# A Cysteine Loop and Its Neighboring Strands

Let me start with a cysteine. It closes a short Cys-Asn-His-Cys run at the surface of a CxxH/CxxC protein of the BA_5709 family, from Salinicoccus. The sequence shown may be only one domain of it.

Target: MHLKQYSKSQISKASEKLESVNKTPCCGTPDKEVMPEITQLIAKTDQSQIIGMDMMTIKCNHCGLVEQYDPVVLGAE

That cysteine is Cys63. Directly after it, the target chain runs into a strand, Gly64 to Tyr69, that mixes greasy residues (Leu65, Val66) with polar and charged ones (Glu67, Gln68). Nearby strands add Leu41, Ile42 and Met55. A binder here had to satisfy both characters at once.

The binder was a 68-residue miniprotein.

Starting design: GNYFRYWVRLDKNGNVVVEVEVSPEFPYEVESVDWERGDDYVDLTIRFRHKRTGLILWAPERVRLRRQ

Here is the predicted structure of the unmutated complex.
Amino acid sequence: MHLKQYSKSQISKASEKLESVNKTPCCGTPDKEVMPEITQLIAKTDQSQIIGMDMMTIKCNHCGLVEQYDPVVLGAE
Amino acid sequence: GNYFRYWVRLDKNGNVVVEVEVSPEFPYEVESVDWERGDDYVDLTIRFRHKRTGLILWAPERVRLRRQ
């Protein structure tokens, strides 16, 4: 099974911008990583239509915080 | 920024604690948070409602539980 992923360029741009977008530390020793996998928010209508919105995922390797950003906010798109 | 974030962890009594935050600029608000616990994971479902249109989005996620 293939997981759809952001490109290396998108990940690099997001990593550079992450600190300026959200300066609030999540824990005493933040260790945030931009995850390459595309995460989708899903809208399901009563007619069973599925609409997805792609999100960029950040995980802190120390405290387990997960953040989901619109990739435009992180300069990846 | 346009984002949301969440934590899933165990408290000192072993109970699952889930916290969800949305940024002020995130166009959705939290409609509901549901979870089911397995042995070393939690199946989390966050439902969001669009502030203007009422469109419901949901984000299913399996979260691995980490000890200490």

Nothing you will hear was measured: the structures and the outcomes alike are computer predictions, resting on how a model judged each interface. The starting design had no pose the model trusted, so its contacts can't be described.

## Binder positions 3 and 58, facing Asn22, Tyr69 and Ile42

The first candidate carried Y3F + V17D, on the binder's first and second strands. The old contacts were unknown. If I had to sum up Y3F + V17D in a word, it'd be neutral, as predicted. The parent sequence stayed as it was. With no trusted pose before or after, the contacts offered no explanation.

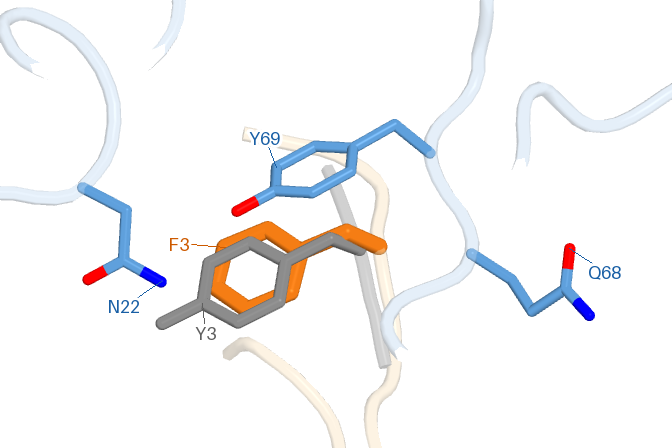
Y3F in close-up, with the old side chain gray, the new one orange, and target residues Asn22, Gln68 and Tyr69 blue. Only one of the repeated predictions is pictured each time, with dashes for its possible hydrogen bonds; only those that persist from model to model count as bonds in the text.

Next came L55Y + W58Y, both on the binder's fifth strand, again with no reliable earlier contacts. Following L55Y + W58Y, predicted binding to the target was enhanced, and both swaps were carried forward. Tyr58 now paired backbone to backbone with the target's Ile42, while Tyr55 had no lasting contact. Since that pairing doesn't use the tyrosine side chain, the reason for the gain stayed open.

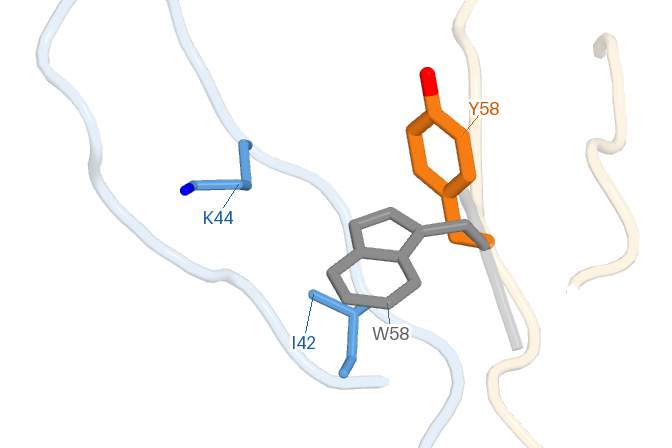
W58Y in close-up, with target residues Ile42 and Lys44.

The pose could now be read. The binder's Tyr3 hydrogen-bonded to the target's Asn22 and rested against Asn22 and Tyr69. Ala59, on strand five, only grazed Leu41. The candidate was Y3D + A59V. Binder with Y3D + A59V: a far weaker predicted hit than the parent sequence, which was kept. No reliable contacts remained. Aspartate's charge was probably a poor exchange for a side chain lying against Tyr69's ring, though A59V can't be excluded.

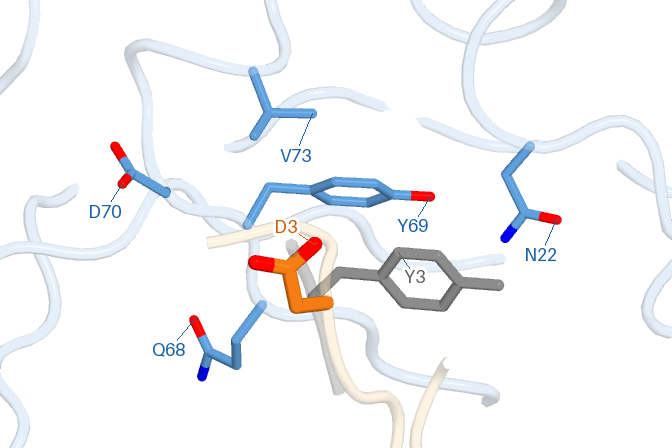
Y3D laid onto the earlier design's pose, with target residues Asn22, Gln68, Tyr69, Asp70 and Val73.

## Binder position 4, facing Leu41, Met55 and Gln68

Beside Tyr3 sat the binder's Phe4, packed against Leu41, Met55 and Gln68 and paired through its backbone with Gln68. Arg66, in a loop near the binder's end, made glancing contact with the stretch from Cys60 to Gly64. The candidate was Y3M + F4L + R66E. If I had to sum it up in a word, it'd be worse, and by a wide predicted margin. The parent sequence stayed. The pose was lost, perhaps partly because leucine has no aromatic ring to lay on Leu41 and Met55. Three swaps at once left the blame shared.

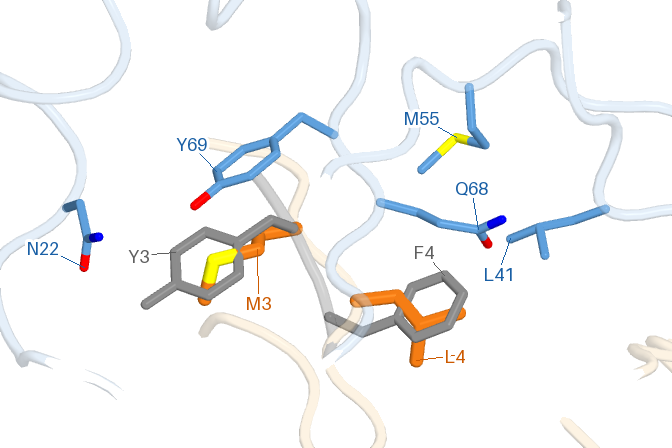
F4L and Y3M in close-up, with target residues Asn22, Leu41, Met55, Gln68 and Tyr69.

Position 4 came up again in F4Q + W7L. Trp7, further along the same binder strand, had packed on the target's Leu65. Following F4Q + W7L, predicted binding was greatly reduced, and the parent sequence was retained. No trusted contacts survived. Glutamine is polar, which likely suited the greasy Leu41 and Met55 badly, but the loss of tryptophan's broad ring may have counted as well.

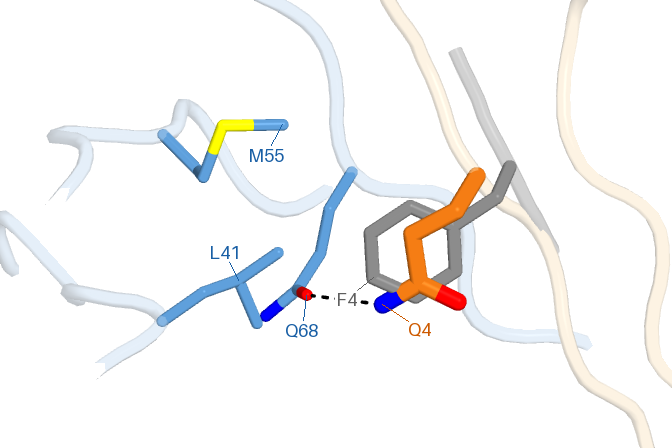
F4Q in close-up, with target residues Leu41, Met55 and Gln68.

## Binder positions 58 and 5, facing Ile42 and Glu67

Y58N + R66Q returned to the backbone pairing with Ile42 and to the arginine brushing the cysteine loop. Binder with Y58N + R66Q: a weaker predicted hit than the parent sequence, which went on unchanged. The pose was no longer reliable. Asparagine still has a backbone that could pair, so the earlier contacts didn't explain the drop.

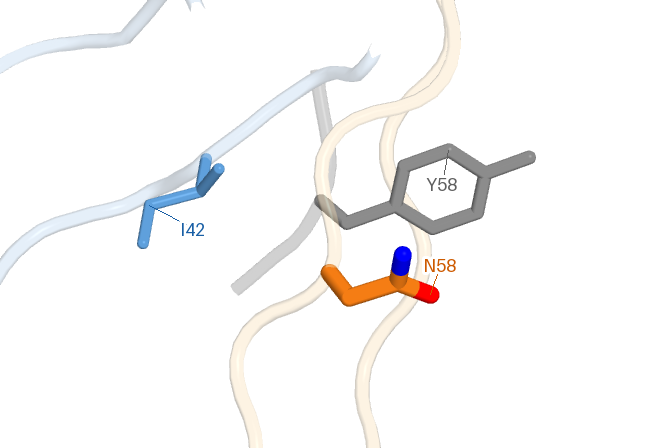
Y58N in close-up, with target residue Ile42.

The binder's Arg5 lay over Leu65 and Glu67 and formed a salt bridge with Glu67. Ile56, on strand five, lightly touched Ile42 and Ala43. The candidate was R5L + I56V. If I had to sum up R5L + I56V in a word, it'd be worse, again far worse by prediction, and the parent sequence held its place. No confident contacts were left. Leucine carries no charge to answer Glu67, which is the likelier reason, since I56V is a mild change.

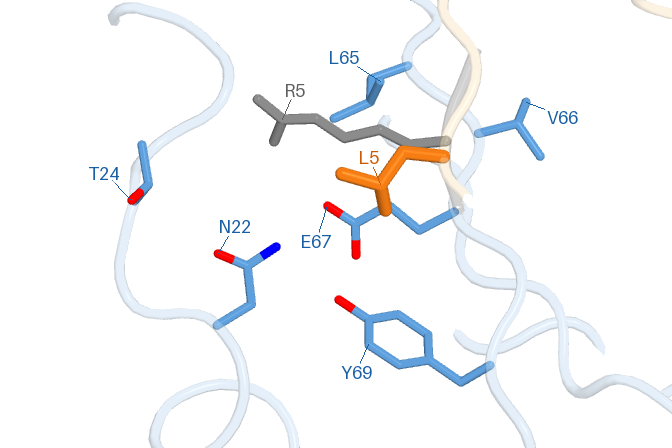
R5L in close-up, with target residues Asn22, Thr24, Leu65, Val66, Glu67 and Tyr69.

## Binder positions 3, 4, 61 and 66, from Tyr69 to Cys63

Y3R + F4V altered both neighbors at the start of strand one: Tyr3, against Asn22 and Tyr69, and Phe4, against Leu41, Met55 and Gln68. Following Y3R + F4V, predicted binding was reduced, and the parent sequence stayed. The pose couldn't be trusted. Valine is much smaller than phenylalanine and not aromatic, so it probably covered Leu41 and Met55 poorly; arginine's part is unresolved.

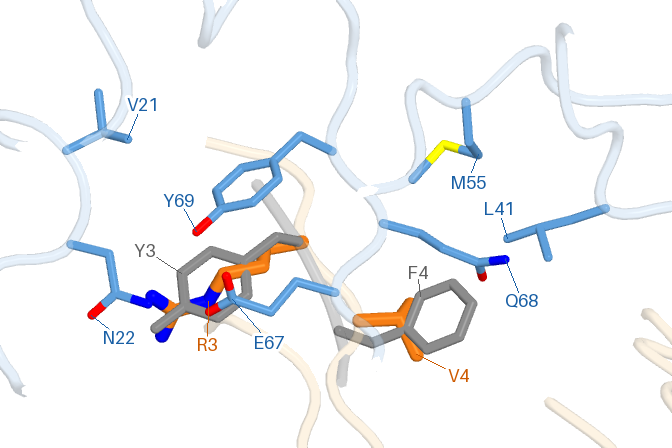
F4V and Y3R in close-up, with target residues Val21, Asn22, Leu41, Met55, Glu67, Gln68 and Tyr69.

The next candidate was F4Y + E61D + R66L. Phe4 held its usual contacts, Glu61 hydrogen-bonded to Gln68, and Arg66 skimmed the cysteine loop. Binder with F4Y + E61D + R66L: a far stronger predicted hit than the parent sequence, and all three swaps were carried forward. Tyr4 kept every contact of Phe4. Asp61 gave up the hydrogen bond and only grazed Val66, while the unedited Tyr6 gained one to Gln68. Leu66 now packed on Cys63 and Gly64, where an uncharged, greasy side chain may have fitted better than arginine. No candidate separated the three.

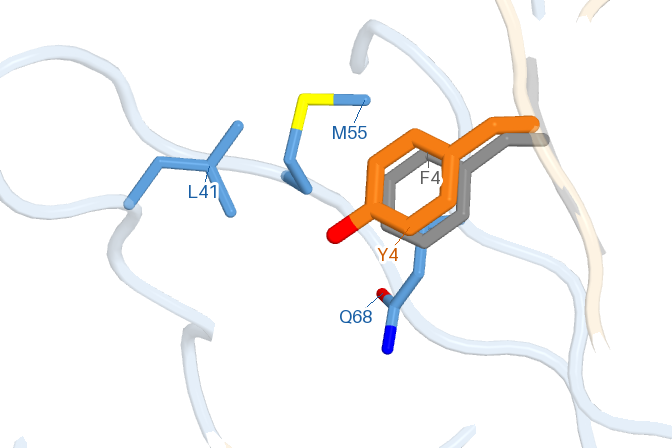
F4Y in close-up, with target residues Leu41, Met55 and Gln68.

## Binder positions 5, 6 and 7, along Leu65 to Gln68

R5E + W7F + P60L touched three contacts: Arg5 on Leu65 and Glu67, with its salt bridge to Glu67; Trp7 on Leu65; and Pro60 on Ile42. If I had to sum up this candidate in a word, it'd be worse, far worse in the prediction, and the parent sequence remained. No dependable contacts were seen. Glutamate set a negative charge near the target's own Glu67, and repulsion is a reasonable suspect, though the other two swaps may have contributed.

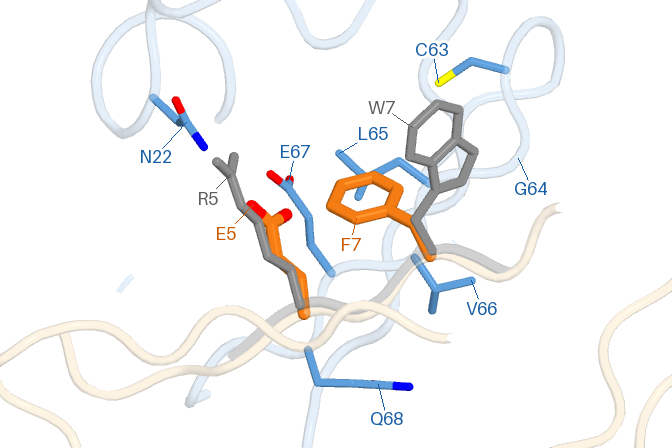
R5E and W7F laid onto the earlier design's pose, with target residues Asn22, Cys63, Gly64, Leu65, Val66, Glu67 and Gln68.

In Y3F + Y6D, Tyr3 had been packing on Tyr69. Tyr6 had been doing more: backbone pairing with Val66, packing on Val66, and a hydrogen bond to Gln68. Following Y3F + Y6D, predicted binding was greatly reduced, so the parent sequence was kept. The pose fell away. A small, charged aspartate probably made a poor partner for greasy Val66, and Y3F was the gentler change.

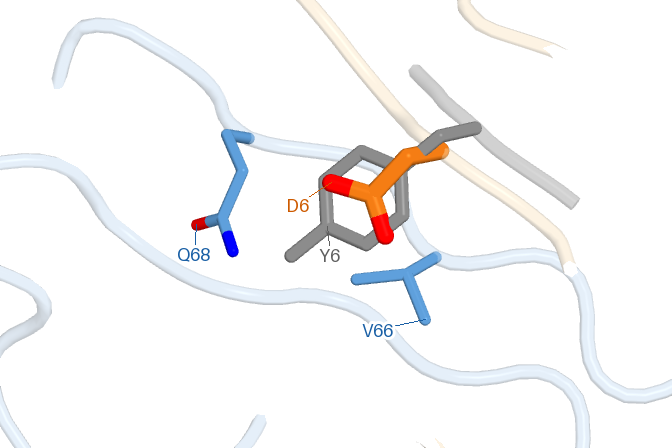
Y6D laid onto the earlier design's pose, with target residues Val66 and Gln68.

## Binder positions 3 and 4 again, facing Met55, Gln68 and Tyr69

Y3M + Y4G replaced the tyrosine on Tyr69 and the one packed on Leu41, Met55 and Gln68. Binder with Y3M + Y4G: a far weaker predicted hit than the parent sequence, which stood. No confident contacts remained. Glycine has no side chain to cover Leu41 and Met55, a likely part of the loss.

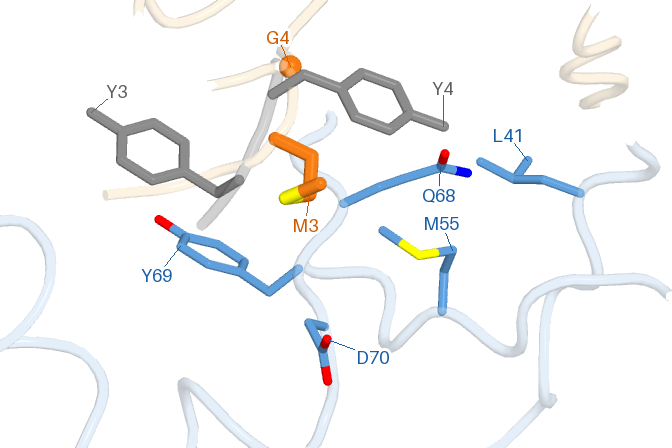
Y4G and Y3M in close-up, with target residues Leu41, Met55, Gln68, Tyr69 and Asp70.

Then came Y3T + E19D. Tyr3 still lay on Tyr69; Glu19, on strand two, had no lasting contact with the target. If I had to sum up Y3T + E19D in a word, it'd be better, as predicted, and both swaps were carried forward. Thr3 packed on Met55 and paired through its backbone with Gln68. Trp7 now also reached Cys63, while Asn2 lost its packing on Asp70. Threonine is compact and at home in strands, which may have helped. Asp19 touched nothing steadily, but its effect was never isolated.

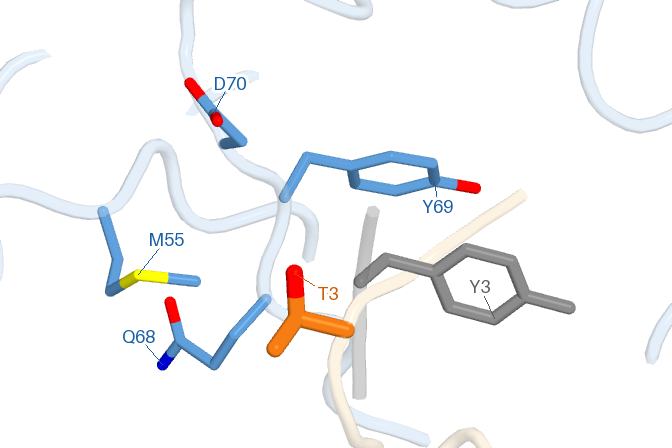
Y3T in close-up, with target residues Met55, Gln68, Tyr69 and Asp70.

## Both binder edges, from Tyr69 to Ile42

N2W + R5I + Y6R changed Asn2, which packed on Tyr69; Arg5, on Leu65 and Glu67; and Tyr6, with its pairing to Val66 and hydrogen bond to Gln68. Following these swaps, predicted binding was greatly reduced, and the parent sequence was retained. The pose was lost. Isoleucine removed the positive charge beside Glu67, and arginine put one against Val66; either could have hurt.

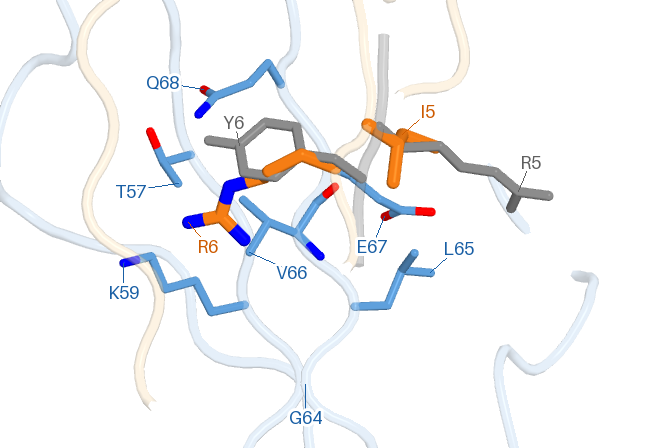
Y6R and R5I laid onto the earlier design's pose, with target residues Thr57, Lys59, Gly64, Leu65, Val66, Glu67 and Gln68.

I56N + Y58L went back to strand five, where Ile56 brushed Ile42, Ala43 and Lys44, and Tyr58 paired with Ile42. Binder with I56N + Y58L: a weaker predicted hit than the parent sequence, which didn't change. Yet both positions kept their contacts. Elsewhere, Phe48 gained packing on Leu41 and Trp7 lost Cys63. That lost contact may have mattered, but the contacts didn't fully account for the result.

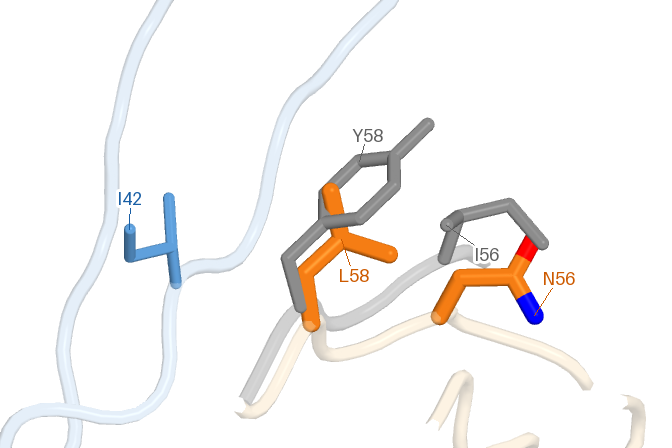
Y58L and I56N in close-up, with target residue Ile42.

Y6F + Y58P touched two backbone pairings, Tyr6 with Val66 and Tyr58 with Ile42, as well as Tyr6's hydrogen bond to Gln68. If I had to sum up Y6F + Y58P in a word, it'd be worse, by a large predicted margin, and the parent sequence stayed. No trusted pose remained. Phenylalanine lacks tyrosine's hydroxyl, and proline lacks the usual backbone N–H, so either swap could have cost a hydrogen bond.

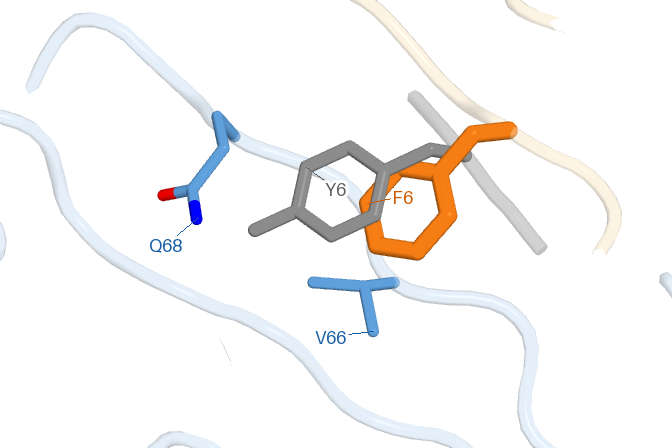
Y6F laid onto the earlier design's pose, with target residues Val66 and Gln68.

## The assembled interface

The best design overall was therefore the one that came out of Y3T + E19D, built on the two earlier gains. It was predicted to be far better than the start, with a confident interface.

Final design: GNTYRYWVRLDKNGNVVVDVEVSPEFPYEVESVDWERGDDYVDLTIRFRHKRTGYILYAPDRVRLLRQ

In that model, binder residues 2 to 7 ran along the target from Tyr69 to Cys63. On the other side, Leu57 packed on Leu41, Ala43 and Met53, and Tyr58 paired with Ile42. Asp61 formed a salt bridge with Lys59, the backbone of Arg62 hydrogen-bonded to Lys59, and Leu66 covered Cys63.

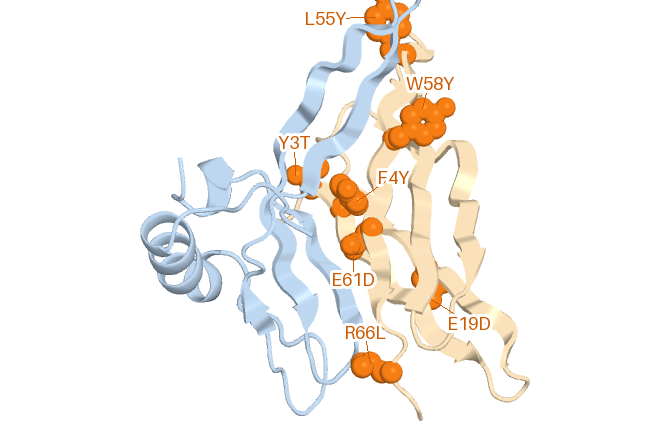
The whole final complex, target pale blue and binder pale orange, with the side chains that differ from the start shown as orange spheres.

## What this target wants from a binder

The predictions favored a first strand that met the target's Leu65 to Gln68 stretch residue by residue. Position 4 wanted a large aromatic: phenylalanine and tyrosine both held Leu41, Met55 and Gln68, while every candidate with leucine, glutamine, valine or glycine there fell back, always alongside another swap. Position 5 favored arginine beside Glu67; leucine, isoleucine and glutamate all came with large losses. Position 6 favored tyrosine, which could both pack on Val66 and hydrogen-bond to Gln68. Position 7 favored tryptophan, over Leu65 and Cys63.

Position 3 was more forgiving. Tyrosine worked, and compact threonine came with a gain, but candidates with aspartate, arginine or methionine there lost ground.

On strand five, position 58 mattered mainly through its backbone, so proline looks risky there. Asparagine and leucine also sat in weaker candidates, for reasons the contacts left unclear. Near the cysteine loop, leucine at 66 accompanied the largest gain, while glutamate and glutamine appeared only in candidates that lost.

So the predictions favor aromatic cover for the greasy patches, a positive charge for Glu67, and a greasy side chain by Cys63. They advise against placing charge on Val66 or negative charge near Glu67. Most of these swaps traveled in company, so each lesson deserves a test of its own.